The target is a chaperone DnaJ C-terminal domain-containing protein from Pentapetalae.

Target sequence: MPNENNFSVLMQVADDPVFVREGADVYVDANISFTQAILGGKVEVPTLSGKTQVNIPKGVQPGQLVVLRGKGLSKHGFLVDHGDQYVRFCINFPTAINERQHAILEEFAKEEINNQNDTSSEGNCFSSSMDRSDV

Starting minibinder: SNREKYFQFFYDEFKEDVPFLKGIVEKKKELSEEEREKAKELIRELMSMAKIQIKKLKNDEEYKSFYLKFKKFLKIFKEFYKKLSQ

A model of the two together, with the target as the first chain:
Amino acid sequence: MPNENNFSVLMQVADDPVFVREGADVYVDANISFTQAILGGKVEVPTLSGKTQVNIPKGVQPGQLVVLRGKGLSKHGFLVDHGDQYVRFCINFPTAINERQHAILEEFAKEEINNQNDTSSEGNCFSSSMDRSDV
Amino acid sequence: SNREKYFQFFYDEFKEDVPFLKGIVEKKKELSEEEREKAKELIRELMSMAKIQIKKLKNDEEYKSFYLKFKKFLKIFKEFYKKLSQ
Repeated sequence: MPNENNFSVLMQVADDPVFVREGADVYVDANISFTQAILGGKVEVPTLSGKTQVNIPKGVQPGQLVVLRGKGLSKHGFLVDHGDQYVRFCINFPTAINERQHAILEEFAKEEINNQNDTSSEGNCFSSSMDRSDV
Repeated sequence: SNREKYFQFFYDEFKEDVPFLKGIVEKKKELSEEEREKAKELIRELMSMAKIQIKKLKNDEEYKSFYLKFKKFLKIFKEFYKKLSQ
């Protein structure tokens, strides 16, 4: 390993994102961490003309879309405005964590159970499949 | 791969844009000044997109065919721009 700048490389999403066209609109995935998804923040997202910074909504759900107006294609004839770019958030989870991260997550899990029990939940917690789940 | 899909996206889009722009350039005398300027702006955007891909592919032996195709598209877009500027 020639140097120690792996952190800056690892902070970047893939340089060659996959764009998918729908008419004049363009879709792209943005990879974020699960902590970014919960806490919100900012992420650099590729566009057809470069990169731009996008706010991550606090508590964003996997597959949720953010619209970048006017960042799509110009495909609808002679006087057509640009379509839009849609950014789909993909939430990444680590495959390995260190001892301290493990302890923190255990404490977070305890708080999840307490919140589930203590809140006047909507009475419709669907986390369990109260479907006939013999499975 | 994602890298191939990325470059294929731009290749397909530029391939569609060429005949559209060629038609506009062939009818340039029928264009209003506003229409001419909008066409030139679109071409500038396409040239910018092509330059980004060319830069990414510089010295890329695996995807050299895309590099050559994007350089060809850039040359075509520059010629269209020049003709609309006359």

Every structure and binding outcome here was computed, not measured.

## Mutant 1: E13→Y

Set against the starting design, the E13→Y mutant came out ahead in predicted affinity. E13, on the binder's first helix, had touched target L73 and formed salt bridges with target R21 and K75. Tyrosine gave up those bridges but kept L73 and hydrogen-bonded to the target's S74 backbone, while binder D17 and F20 picked up target H76. A ring with a polar tip seemed to suit this partly greasy spot. The mutant became the parent.

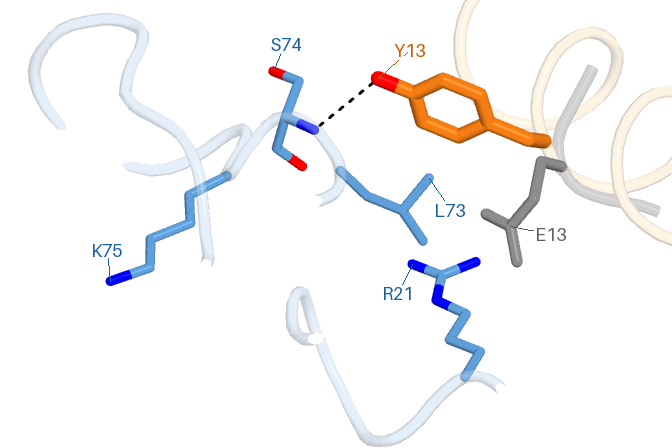
E13→Y beside target R21, L73, S74 and K75, with the old side chain gray, the new one orange and target residues blue. The close-ups each come from a single predicted structure, whose polar contacts are dashed; some don't hold up in repeat predictions, and the text doesn't count them.

## Mutant 2: Y6→F and F9→Y

Scoring Y6→F with F9→Y suggested far poorer binding, with no reliable pose. In the parent, Y6 lay against target D16, P17 and F19, and F9 nestled among target F19, R21, V26, L48 and L73. A hydroxyl may be unwelcome in that largely hydrophobic pocket, but the substitutions were not tested separately.

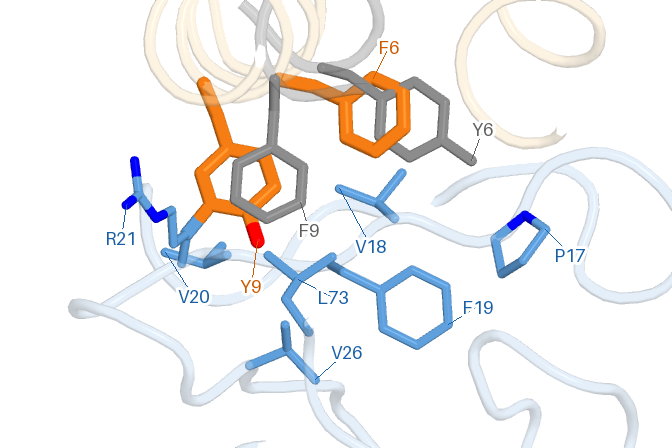
Y6→F and F9→Y near target P17, F19, R21, V26 and L73.

## Mutant 3: E45→Y

Introducing E45→Y into the second helix lowered predicted affinity. The glutamate had hydrogen-bonded to target H82. Tyrosine instead leaned on target H82 and S49 and bonded to the backbone of target K71 and G72. Those extra contacts apparently did not replace what the carboxylate offered the histidine.

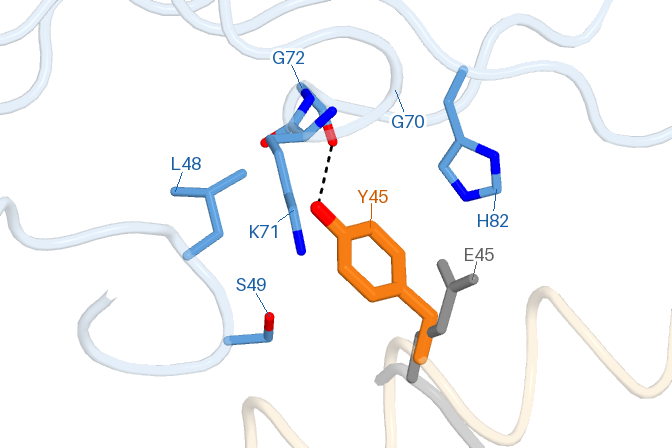
E45→Y with target S49, K71, G72 and H82.

## Mutant 4: N2→L and R3→I

Between the parent and the N2→L, R3→I mutant, the parent was the better predicted binder. At the start of the first helix, leucine touched target V18 as asparagine had. Isoleucine traded arginine's salt bridge with target D16 for contact with target L10 and V13. The lost charge pair may have mattered, though neither substitution was isolated.

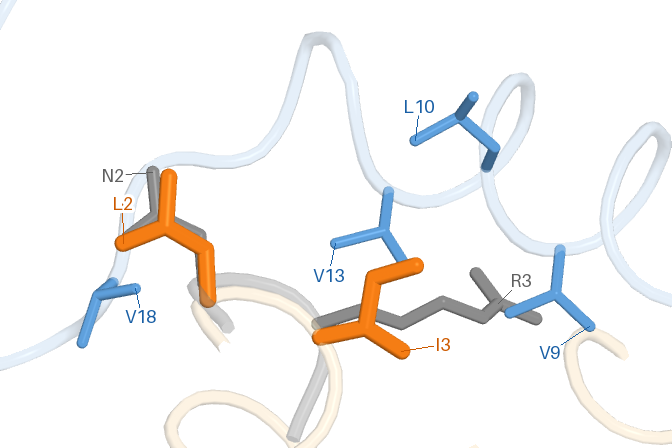
N2→L and R3→I near target V9, L10, V13 and V18, with the old binder overlaid on the new pose.

## Mutant 5: F10→E

The model indicated that F10→E greatly weakened the interface, and it could no longer place the binder with confidence. The phenylalanine, on the first helix, had rested on target F19 and L48. Burying a carboxylate against those nonpolar residues would be costly, which likely explains the result.

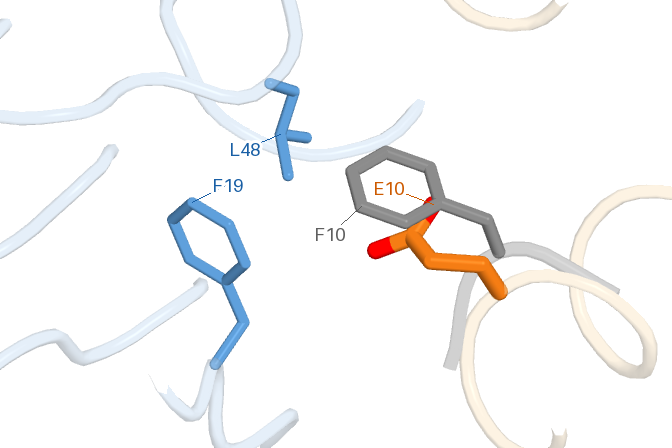
F10→E beside target F19 and L48, with the mutant overlaid on the parent's pose.

## Mutant 6: R3→K

The predicted affinity of the R3→K mutant was about level with the parent's. Lysine kept the positive charge but only grazed target D16, and binder K56 also lost its salt bridge to that aspartate. These exact pairings therefore looked dispensable. The parent kept R3.

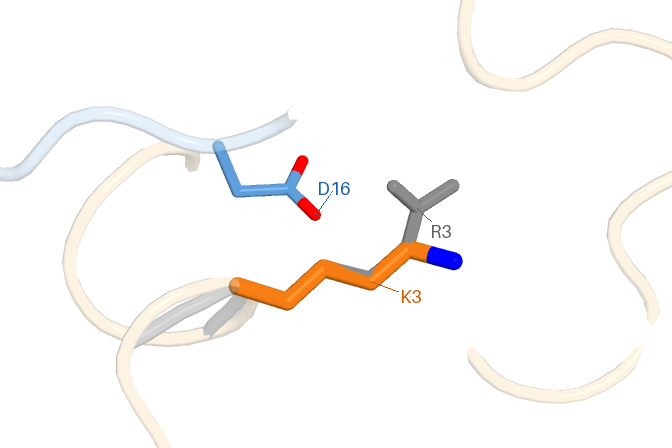
R3→K next to target D16.

## Mutant 7: N2→A and F20→L

Scoring N2→A with F20→L pointed to poorer binding. Alanine scarcely reached target V18, where N2 had rested. Further along the first helix, leucine kept phenylalanine's contact with target H76 but lost target V80. Both smaller side chains covered less surface, and either could have been responsible.

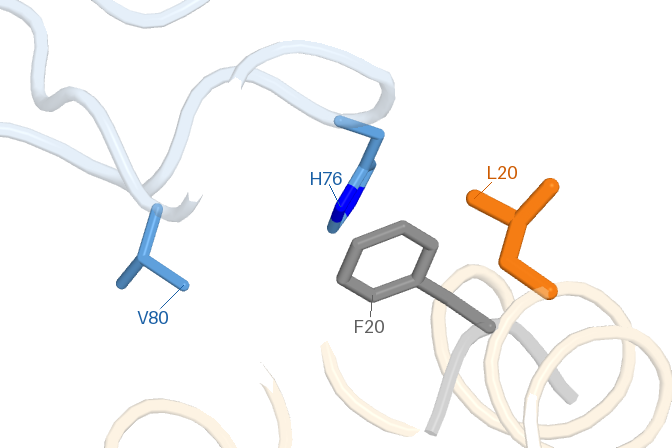
F20→L with target H76 and V80.

## Mutant 8: F10→I and E45→K

Introducing F10→I and E45→K sharply lowered predicted affinity. Isoleucine, although hydrophobic, lost target F19 and only brushed target L48. Lysine lost glutamate's hydrogen bond to target H82. With both sites disturbed, the cost could not be assigned to either.

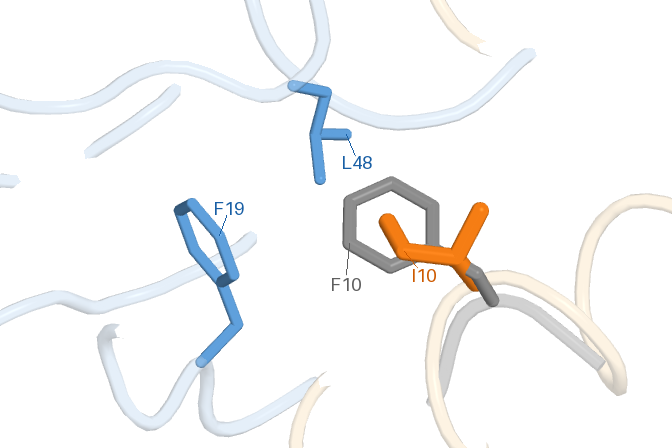
F10→I with target F19 and L48.

## Mutant 9: Y6→M

Of the parent and the Y6→M mutant, the mutant was predicted to bind better. Methionine kept tyrosine's contacts with target D16 and P17 and let go of target F19. The contacts alone do not explain the gain, though a flexible side chain may have settled more easily against this target loop. The new parent carried M6 and Y13.

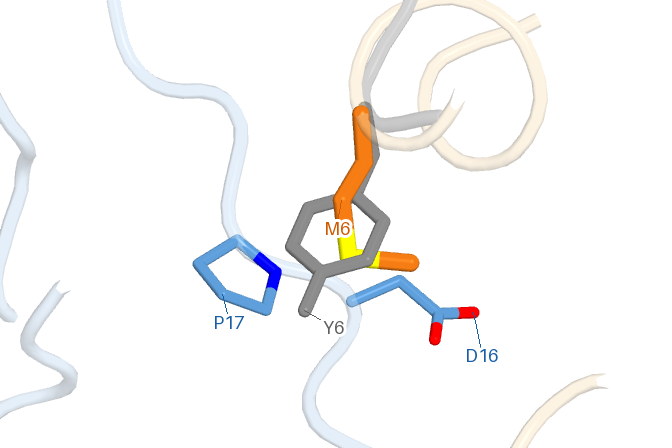
Y6→M beside target D16 and P17, with the old binder overlaid on the new pose.

## Mutant 10: Y13→R and D17→N

In the model, Y13→R with D17→N severely weakened the interface and left no trustworthy pose. In the parent, Y13 engaged target L73 and S74, and D17 hydrogen-bonded to target H76. Together the substitutions made the first helix more positive near target R21 and K75, so repulsion may have added to the loss of the ring.

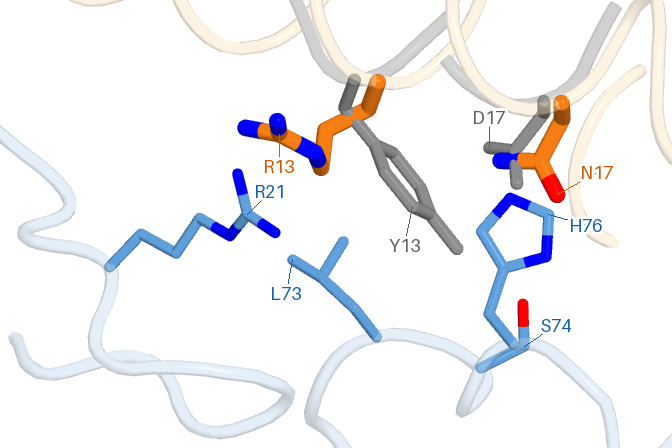
Y13→R and D17→N near target R21, L73, S74 and H76.

## Mutant 11: Y13→H

The Y13→H mutant fell far behind the parent in predicted affinity. Histidine still touched target L73 but made no hydrogen bond to the target's S74 backbone. Its ring is polar, but was probably too short to reach where tyrosine had.

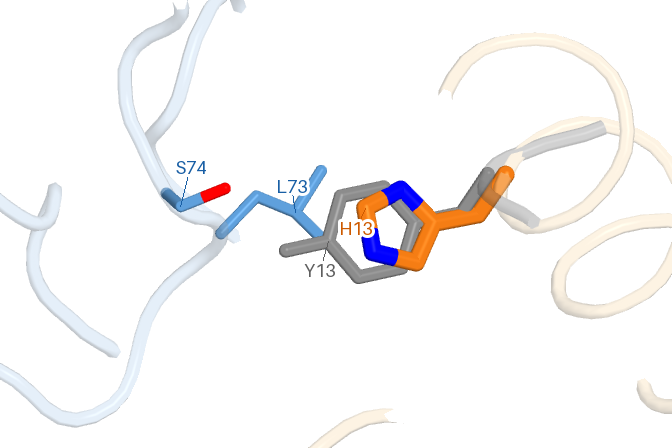
Y13→H with target L73 and S74.

## Mutant 12: E16→Q

Scoring E16→Q suggested weaker binding. The glutamate, on the first helix, had formed a salt bridge with target R21 and touched target H76. Glutamine kept both partners, but met R21 through a neutral hydrogen bond. With the shape nearly unchanged, the missing charge was the likely cause.

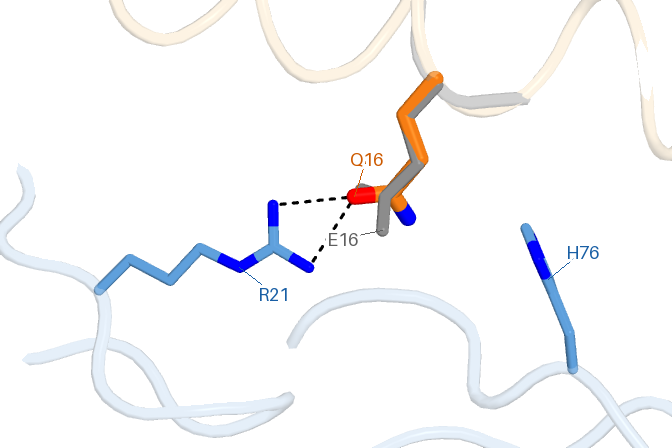
E16→Q with target R21 and H76.

## Mutant 13: Y13→F

Introducing Y13→F cut predicted affinity steeply. Phenylalanine preserved the ring and its contact with target L73, but had no hydroxyl to bond to the target's S74 backbone. Alongside the histidine result, this suggested that a ring here pays off only when it also delivers that hydrogen bond.

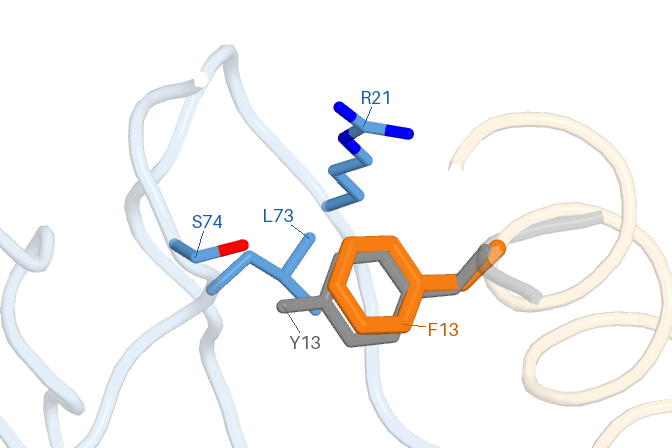
Y13→F with target R21, L73 and S74.

## Mutant 14: E16→Q and D17→E

Between the parent and the E16→Q, D17→E mutant, the better predicted binder was the mutant. Q16 again hydrogen-bonded to target R21, though it no longer touched target H76. The longer E17 kept aspartate's bond to H76 and added one to target S74. Since E16→Q alone had hurt this same parent, the gain pointed to D17→E and its extra reach, at least with Q16 beside it. Both substitutions were carried forward.

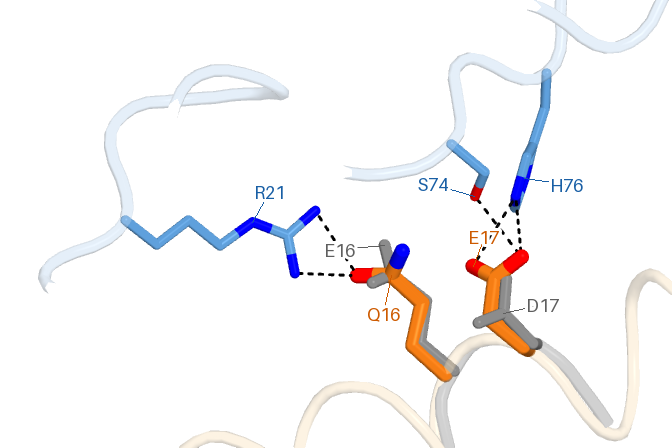
E16→Q and D17→E with target R21, S74 and H76.

## Mutant 15: F9→W

The model had F9→W badly weakening the interface, with no dependable pose. F9 had sat among target F19, R21, V26, L48 and L73, and the larger indole probably did not fit. The earlier mutant containing F9→Y was also consistent with a pocket that has little room to spare.

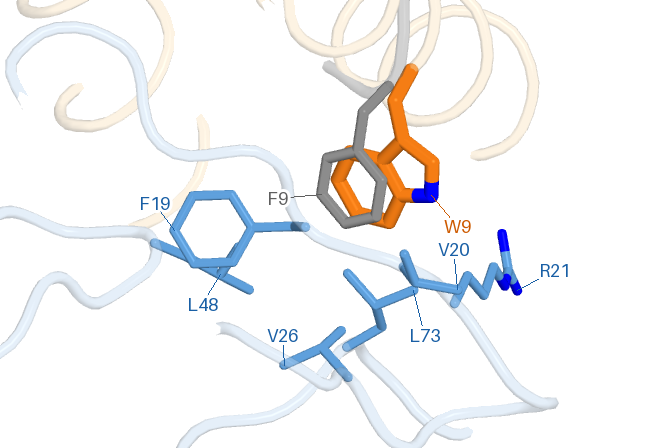
F9→W among target F19, R21, V26, L48 and L73, with the mutant overlaid on the parent's pose.

## Mutant 16: L42→Y

Set against the parent, the L42→Y mutant came out far behind in predicted affinity. Leucine, on the second helix, had lain against target S74 and V80. Tyrosine kept only S74, and binder E17 lost its hydrogen bond to that serine. The bulky ring may have crowded the polar contacts next door.

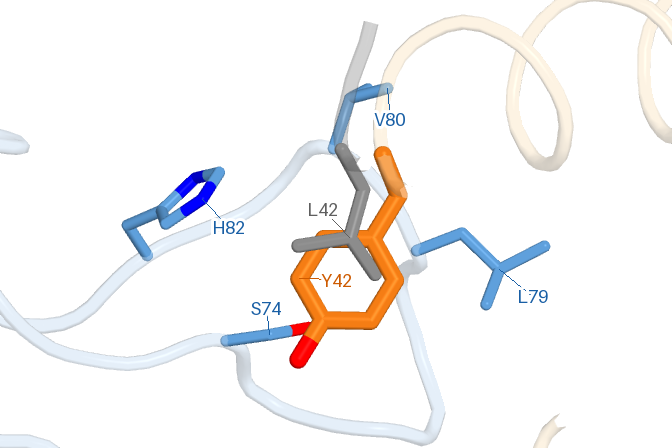
L42→Y near target S74, L79, V80 and H82.

## What the predictions favor

The best design was mutant 14, which carried Y6→M, E13→Y, E16→Q and D17→E and was predicted to bind far better than the starting design.

Final sequence: SNREKMFQFFYDYFKQEVPFLKGIVEKKKELSEEEREKAKELIRELMSMAKIQIKKLKNDEEYKSFYLKFKKFLKIFKEFYKKLSQ

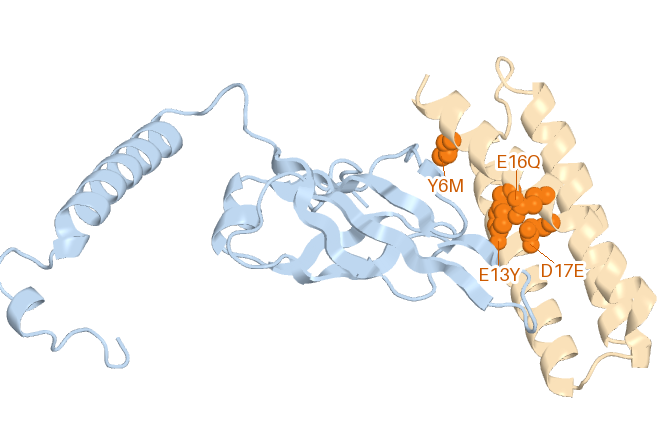
The final complex, with the target pale blue, the binder pale orange and the substituted side chains as orange spheres.

The predictions favor a snug hydrophobic center, with phenylalanines at binder positions 9 and 10 covering the patch around target F19 and L48. Beside it, position 13 needs tyrosine, which both rests on target L73 and bonds to the target's S74 backbone. Glutamate at 17, tested only alongside Q16, links target S74 and H76, while leucine at 42 fits against target S74 and V80.

Toward the edges, the predictions favor methionine over tyrosine at binder position 6, against target D16 and P17, and glutamate at 45, facing target H82. Position 3 accepts arginine or lysine. Phenylalanine at 20 is worth keeping, though its role was never isolated.

They argue against extra bulk at binder positions 9 and 42, a negative charge at 10, rings at 13 that miss the backbone hydrogen bond, and removing the charge at 16 on its own.